The starting design is an 88-residue helical minibinder that rests its first three helices, and the loops joining them, against a STAS domain-containing protein from Streptomyces.

Target: MRPLPDRAGWRAVGEITSATCPTWEQTLGQLTRRMNLPKEIVCHLEMSAVTFVDVAGASALAVAAQDLPAQRRIVIERPPATLPRLLDMFWPDLSVIEVVAR

Starting binder: GLSRKEQIKSAREAIKRSKKSGKINVEKMFKYLFEDDMLRIAAFAFLYYTDDEEEREELIDELKELAKKHGLEEDFEKFLEEVREELR

Binder Ile15, Ile24, Ala42 and Phe46 gather around target Phe90, while binder helix 2 lies along target Arg85, Asp88 and Met89. All structures here are modeled, so every binding effect is a prediction, not a measurement. Each variant applies swaps to the incumbent, the best binder so far.

## Variant 1

Problem: Binder Glu35 salt-bridges target Arg85, and binder Asp36 hydrogen-bonds to target Thr82. What would you expect from E35Q+D36Q?

Solution: Expect much weaker binding. No reliable bound arrangement emerges. Losing negative charge near Arg85 may be responsible, though neither swap is isolated.

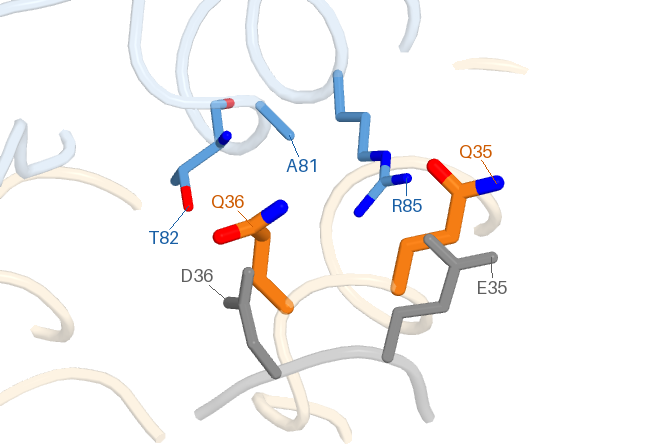
E35Q+D36Q laid onto the earlier pose near target Ala81, Thr82 and Arg85, with old side chains gray, new ones orange and target residues blue. These views use one predicted model apiece and draw its polar contacts as dashes; the text goes by what most predictions agree on, which may be fewer bonds.

## Variant 2

Problem: Binder Ile15 touches target Val55 and, like binder Phe46, target Phe90. Does I15L+F46Y weaken or strengthen the association?

Solution: It strengthens the predicted association and becomes the incumbent. Both positions keep their contacts, and Leu15 adds target Trp91. Leucine may fit this hydrophobic patch better, but either swap could contribute.

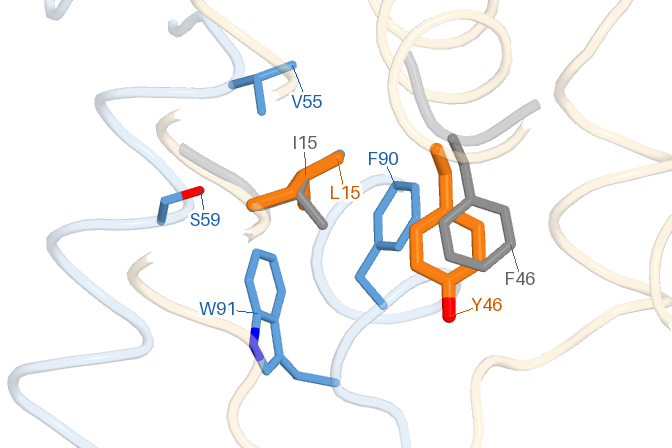
I15L+F46Y beside target Val55, Ser59, Phe90 and Trp91.

## Variant 3

Problem: Binder Ile24 and Ala42 both contact target Phe90. What verdict describes the binding consequence of I24E+A42W?

Solution: Decline, predicted to be large. The binder finds no convincing placement. Added charge and bulk probably disrupt the nonpolar enclosure around Phe90.

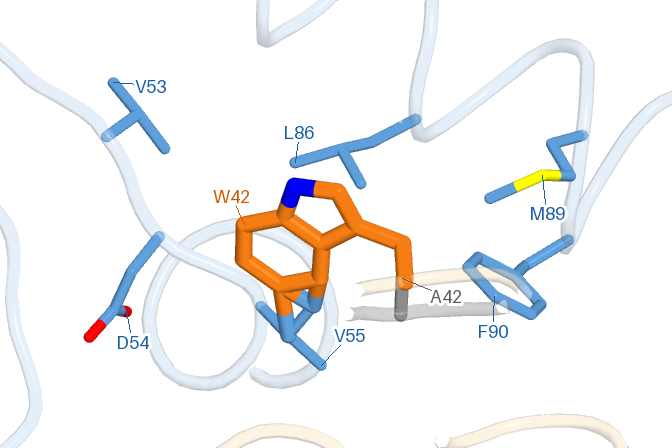
A42W beside target Val55, Leu86, Met89 and Phe90.

## Variant 4

Problem: Binder Ser18 touches and hydrogen-bonds to target Ser59. Is S18G worth synthesizing for tighter binding?

Solution: Likely yes: predicted binding improves, making this the incumbent. The Gly18 backbone hydrogen-bonds to target Ser59, Gln66 and Trp91. Removing the side chain may let helix 1 settle closer.

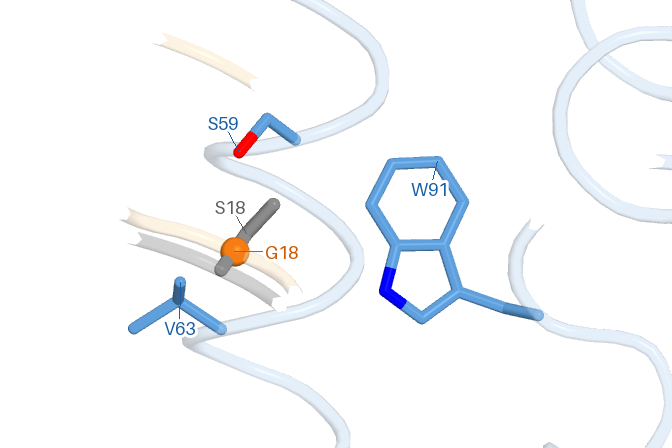
S18G beside target Ser59, Val63 and Trp91.

## Variant 5

Problem: Binder Tyr32 lies against target Arg85 and Met89 and hydrogen-bonds to Asp88. What would you expect from Y32L?

Solution: Expect far weaker binding. Leu32 retains only Met89, probably because it lacks tyrosine's broad ring and hydrogen-bonding hydroxyl.

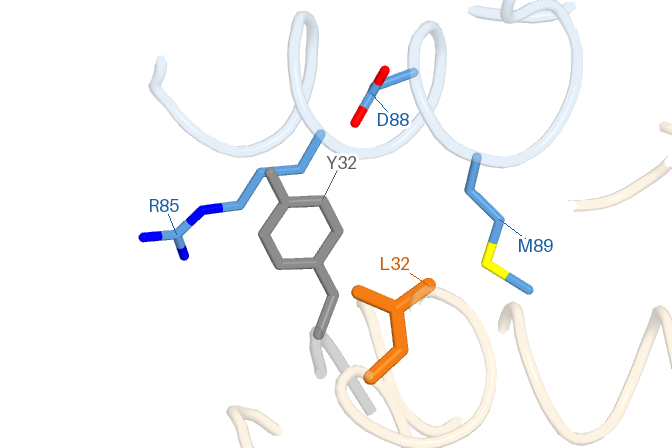
Y32L beside target Arg85, Asp88 and Met89.

## Variant 6

Problem: Binder Ile24 reaches from a loop to target Phe90. Does I24Y weaken or strengthen the association?

Solution: It greatly weakens the modeled association. Tyr24 loses Phe90 and only grazes target Met89 and Pro92, suggesting that the ring cannot fit isoleucine's space.

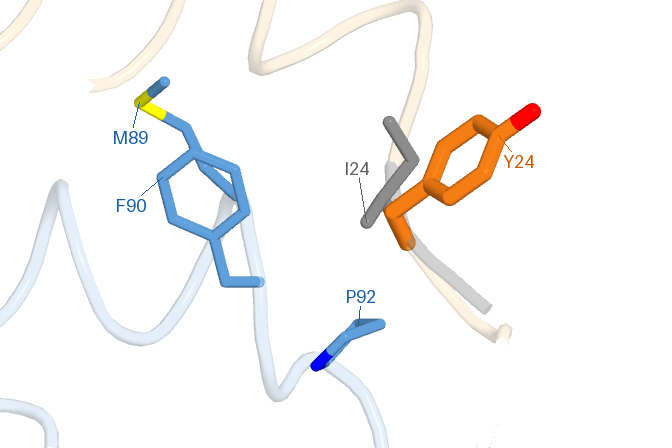
I24Y beside target Met89, Phe90 and Pro92.

## Variant 7

Problem: Binder Leu15 contacts target Val55 and shares target Phe90 with binder Ile24. What follows from L15A+I24V?

Solution: Decline, and a steep one in the prediction. Val24 keeps Phe90, but Ala15 has no stable contact, and other helix 1 contacts disappear. Shortening position 15 is the likelier cause, though it is not tested alone.

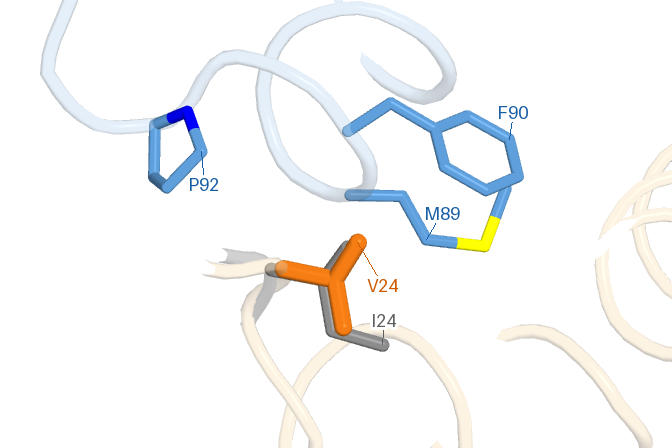
I24V beside target Met89, Phe90 and Pro92.

## Variant 8

Problem: Binder Ile24 rests against target Phe90. Is I24Q worth making for tighter binding?

Solution: No, it is predicted to bind worse. Gln24 merely brushes target Met89, Phe90 and Pro92. A polar amide seems a poor substitute for compact hydrocarbon here.

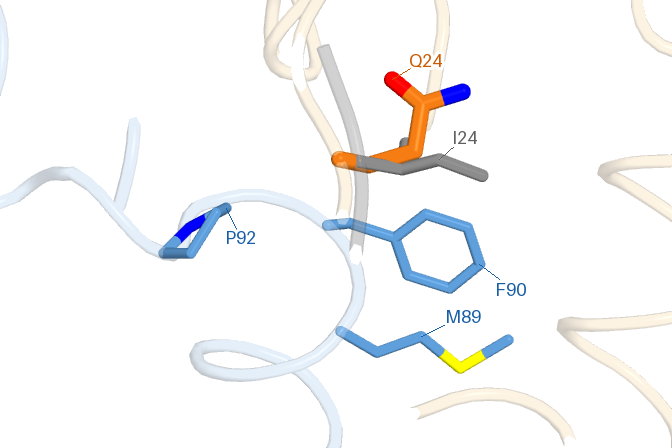
I24Q beside target Met89, Phe90 and Pro92.

## Variant 9

Problem: Binder Lys19 hydrogen-bonds to the target's Phe90 backbone and touches Trp91; binder Val26 (helix 2) and Phe79 (helix 5) lack steady target contacts. What would you expect from K19Q+V26A+F79E?

Solution: Expect much weaker binding. Gln19 loses the hydrogen bond and scarcely reaches Trp91. The other swaps may also disturb the binder's own packing.

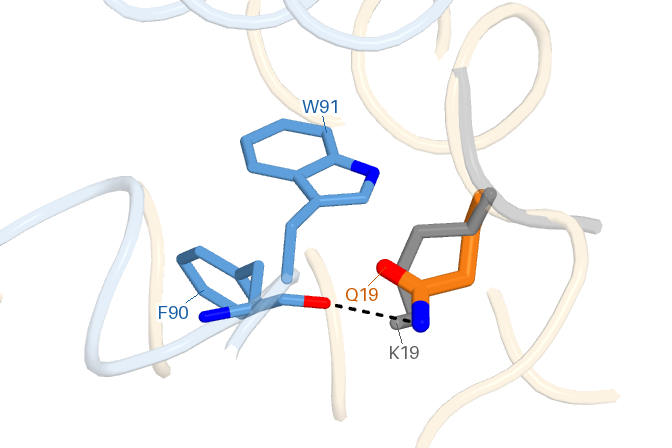
K19Q beside target Phe90 and Trp91.

## Variant 10

Problem: Binder Lys19 ties its loop to target Phe90 and Trp91. Does K19E alone weaken or strengthen the association?

Solution: It sharply weakens predicted binding. Glu19 only skims Trp91, and the bond to Phe90 disappears. Glutamate cannot donate to a backbone carbonyl as lysine can, which probably contributes.

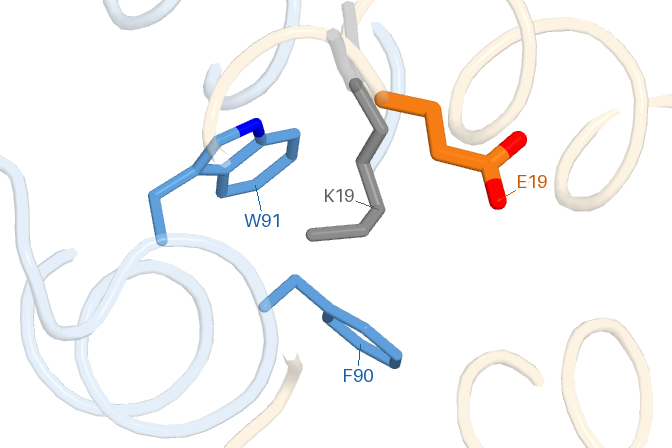
K19E beside target Phe90 and Trp91.

## Variant 11

Problem: Binder Arg17 grazes target Ser59 and Val63, binder Lys20 touches target Gln66 and salt-bridges Asp67, and binder Leu39 (helix 3) contacts target Arg85 and Leu86. What verdict describes the effect of R17V+K20W+L39K?

Solution: Decline, computed to be large. Val17 remains peripheral, Trp20 moves to target Phe90, and Lys39 disengages, perhaps repelled by Arg85. The individual effects cannot be separated.

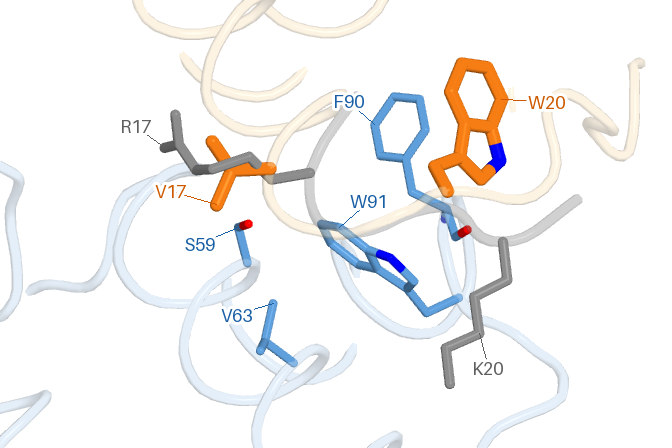
R17V+K20W near target Ser59, Val63, Phe90 and Trp91, with the old binder laid onto the new pose.

## Variant 12

Problem: The binder's Gly18 backbone bonds to target Ser59, Gln66 and Trp91, its Lys20 meets target Gln66 and Asp67, and its Met29 contacts target Met89. Is G18Y+K20I+M29L worth synthesizing for tighter binding?

Solution: No, predicted binding is worse. Tyr18 hydrogen-bonds to target Glu25 and touches Ser59, Ala60 and Val63. Ile20 shifts to target Phe90, while Leu29 hardly reaches Met89. The new contacts apparently do not repay the lost backbone bonds and salt bridge.

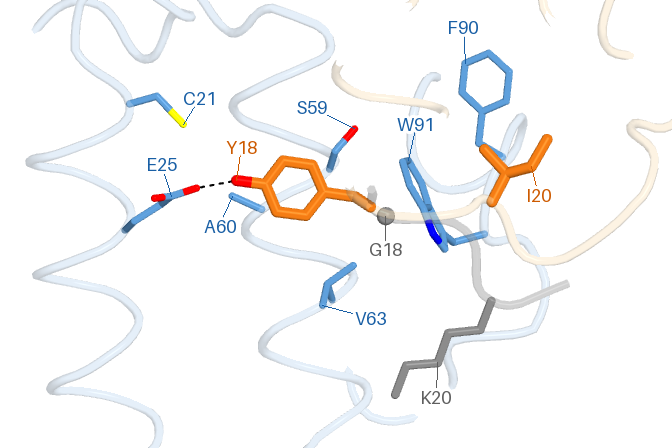
G18Y+K20I beside target Glu25, Ser59, Ala60, Val63 and Phe90.

## Variant 13

Problem: Binder Gly1 has no steady contact, binder Asp36 brushes target Thr82, and binder Met38 (helix 3) contacts target Phe52, Asp54, Thr82 and Leu86. What would you expect from G1S+D36N+M38E?

Solution: Expect roughly unchanged binding, so the incumbent stays. Ser1 and Asn36 behave like their predecessors. Glu38 gains a hydrogen bond to the target's Val55 backbone but loses Leu86 and brings negative charge near Asp54; these effects may cancel.

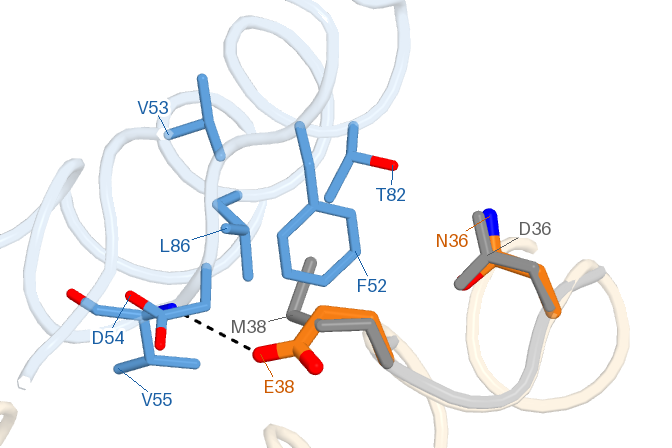
D36N+M38E beside target Phe52, Asp54, Val55, Thr82 and Leu86.

## Variant 14

Problem: Binder Phe30, Ala43 and Asp75, in helices 2, 3 and 5, make no lasting target contact. Does F30I+A43V+D75E weaken or strengthen the association?

Solution: It strengthens the modeled association and becomes the incumbent. Of the three, only Val43 reaches the target, lightly touching Met89 and Phe90, while binder Met29 gains contact with Phe90. Subtle repacking may help, but the contacts do not clearly explain the gain.

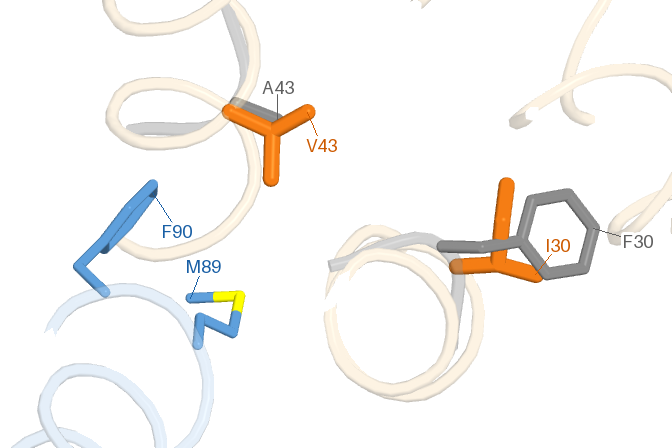
F30I+A43V with target Met89 and Phe90.

## Variant 15

Problem: Binder Leu15 nestles against target Val55, Phe90 and Trp91. What is the binding consequence of L15M?

Solution: None, or nearly none, is predicted, so the incumbent stays. Met15 loses Trp91 but keeps Val55 and Phe90, suggesting that a similarly sized hydrophobic side chain suffices.

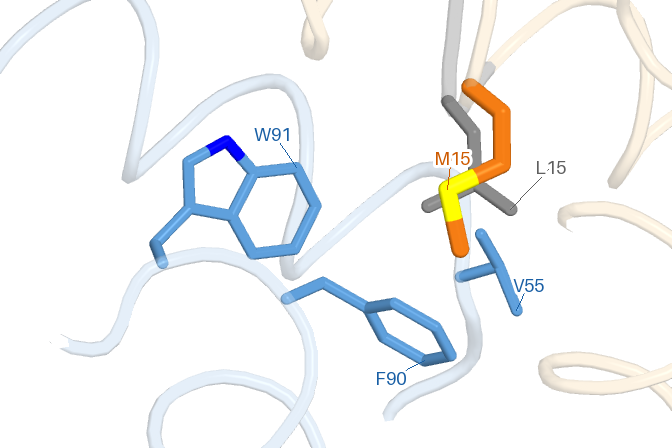
L15M beside target Val55, Phe90 and Trp91.

## Variant 16

Problem: Binder loop residue Ser21 grazes target Asp93, while binder Tyr32 spans target Arg85, Asp88 and Met89. Is S21H+Y32K worth making for tighter binding?

Solution: No, it is predicted to bind far worse. His21 makes no stable contact, and Lys32 only skims Met89. As with Y32L, losing tyrosine's packing and hydrogen bond is a plausible cause, though S21H may contribute.

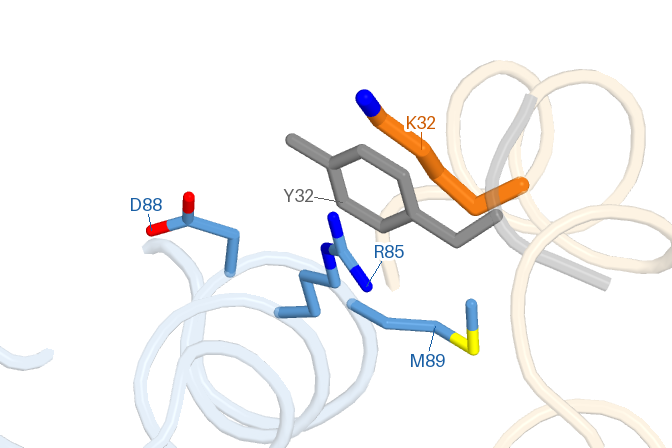
Y32K beside target Arg85, Asp88 and Met89.

## What the target wants

The best design carries I15L+S18G+F30I+A43V+F46Y+D75E and is predicted to bind far better than the start, with a confidently modeled interface.

Final binder: GLSRKEQIKSAREALKRGKKSGKINVEKMIKYLFEDDMLRIAVFAYLYYTDDEEEREELIDELKELAKKHGLEEEFEKFLEEVREELR

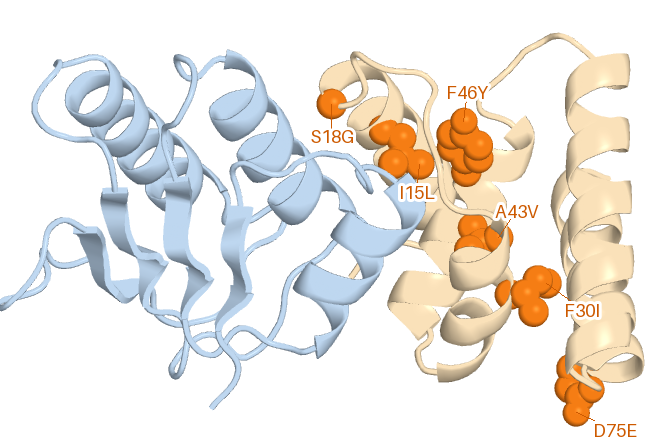
The final complex, with the target pale blue, the binder pale orange and side chains that differ from the start as orange spheres.

The predictions favor a fitted hydrophobic enclosure around target Phe90: leucine or methionine at binder position 15 and isoleucine at 24, supported by binder Met29, Ala42 and Tyr46. Around it, they favor glycine at binder position 18 for backbone hydrogen bonding, lysine at 19 to bond to the target backbone, and tyrosine at 32 to span target Arg85, Asp88 and Met89. Combined swaps suggest, less directly, keeping binder Glu35 and Leu39 against target Arg85, whereas binder position 38 appears tolerant.

The predictions disfavor tyrosine or polar side chains at binder position 24, an acid at 19, and losing the tyrosine at 32. More tentatively, they warn against alanine at 15, bulk at 18 or 42, positive charge at 39, and neutralizing 35 and 36 together.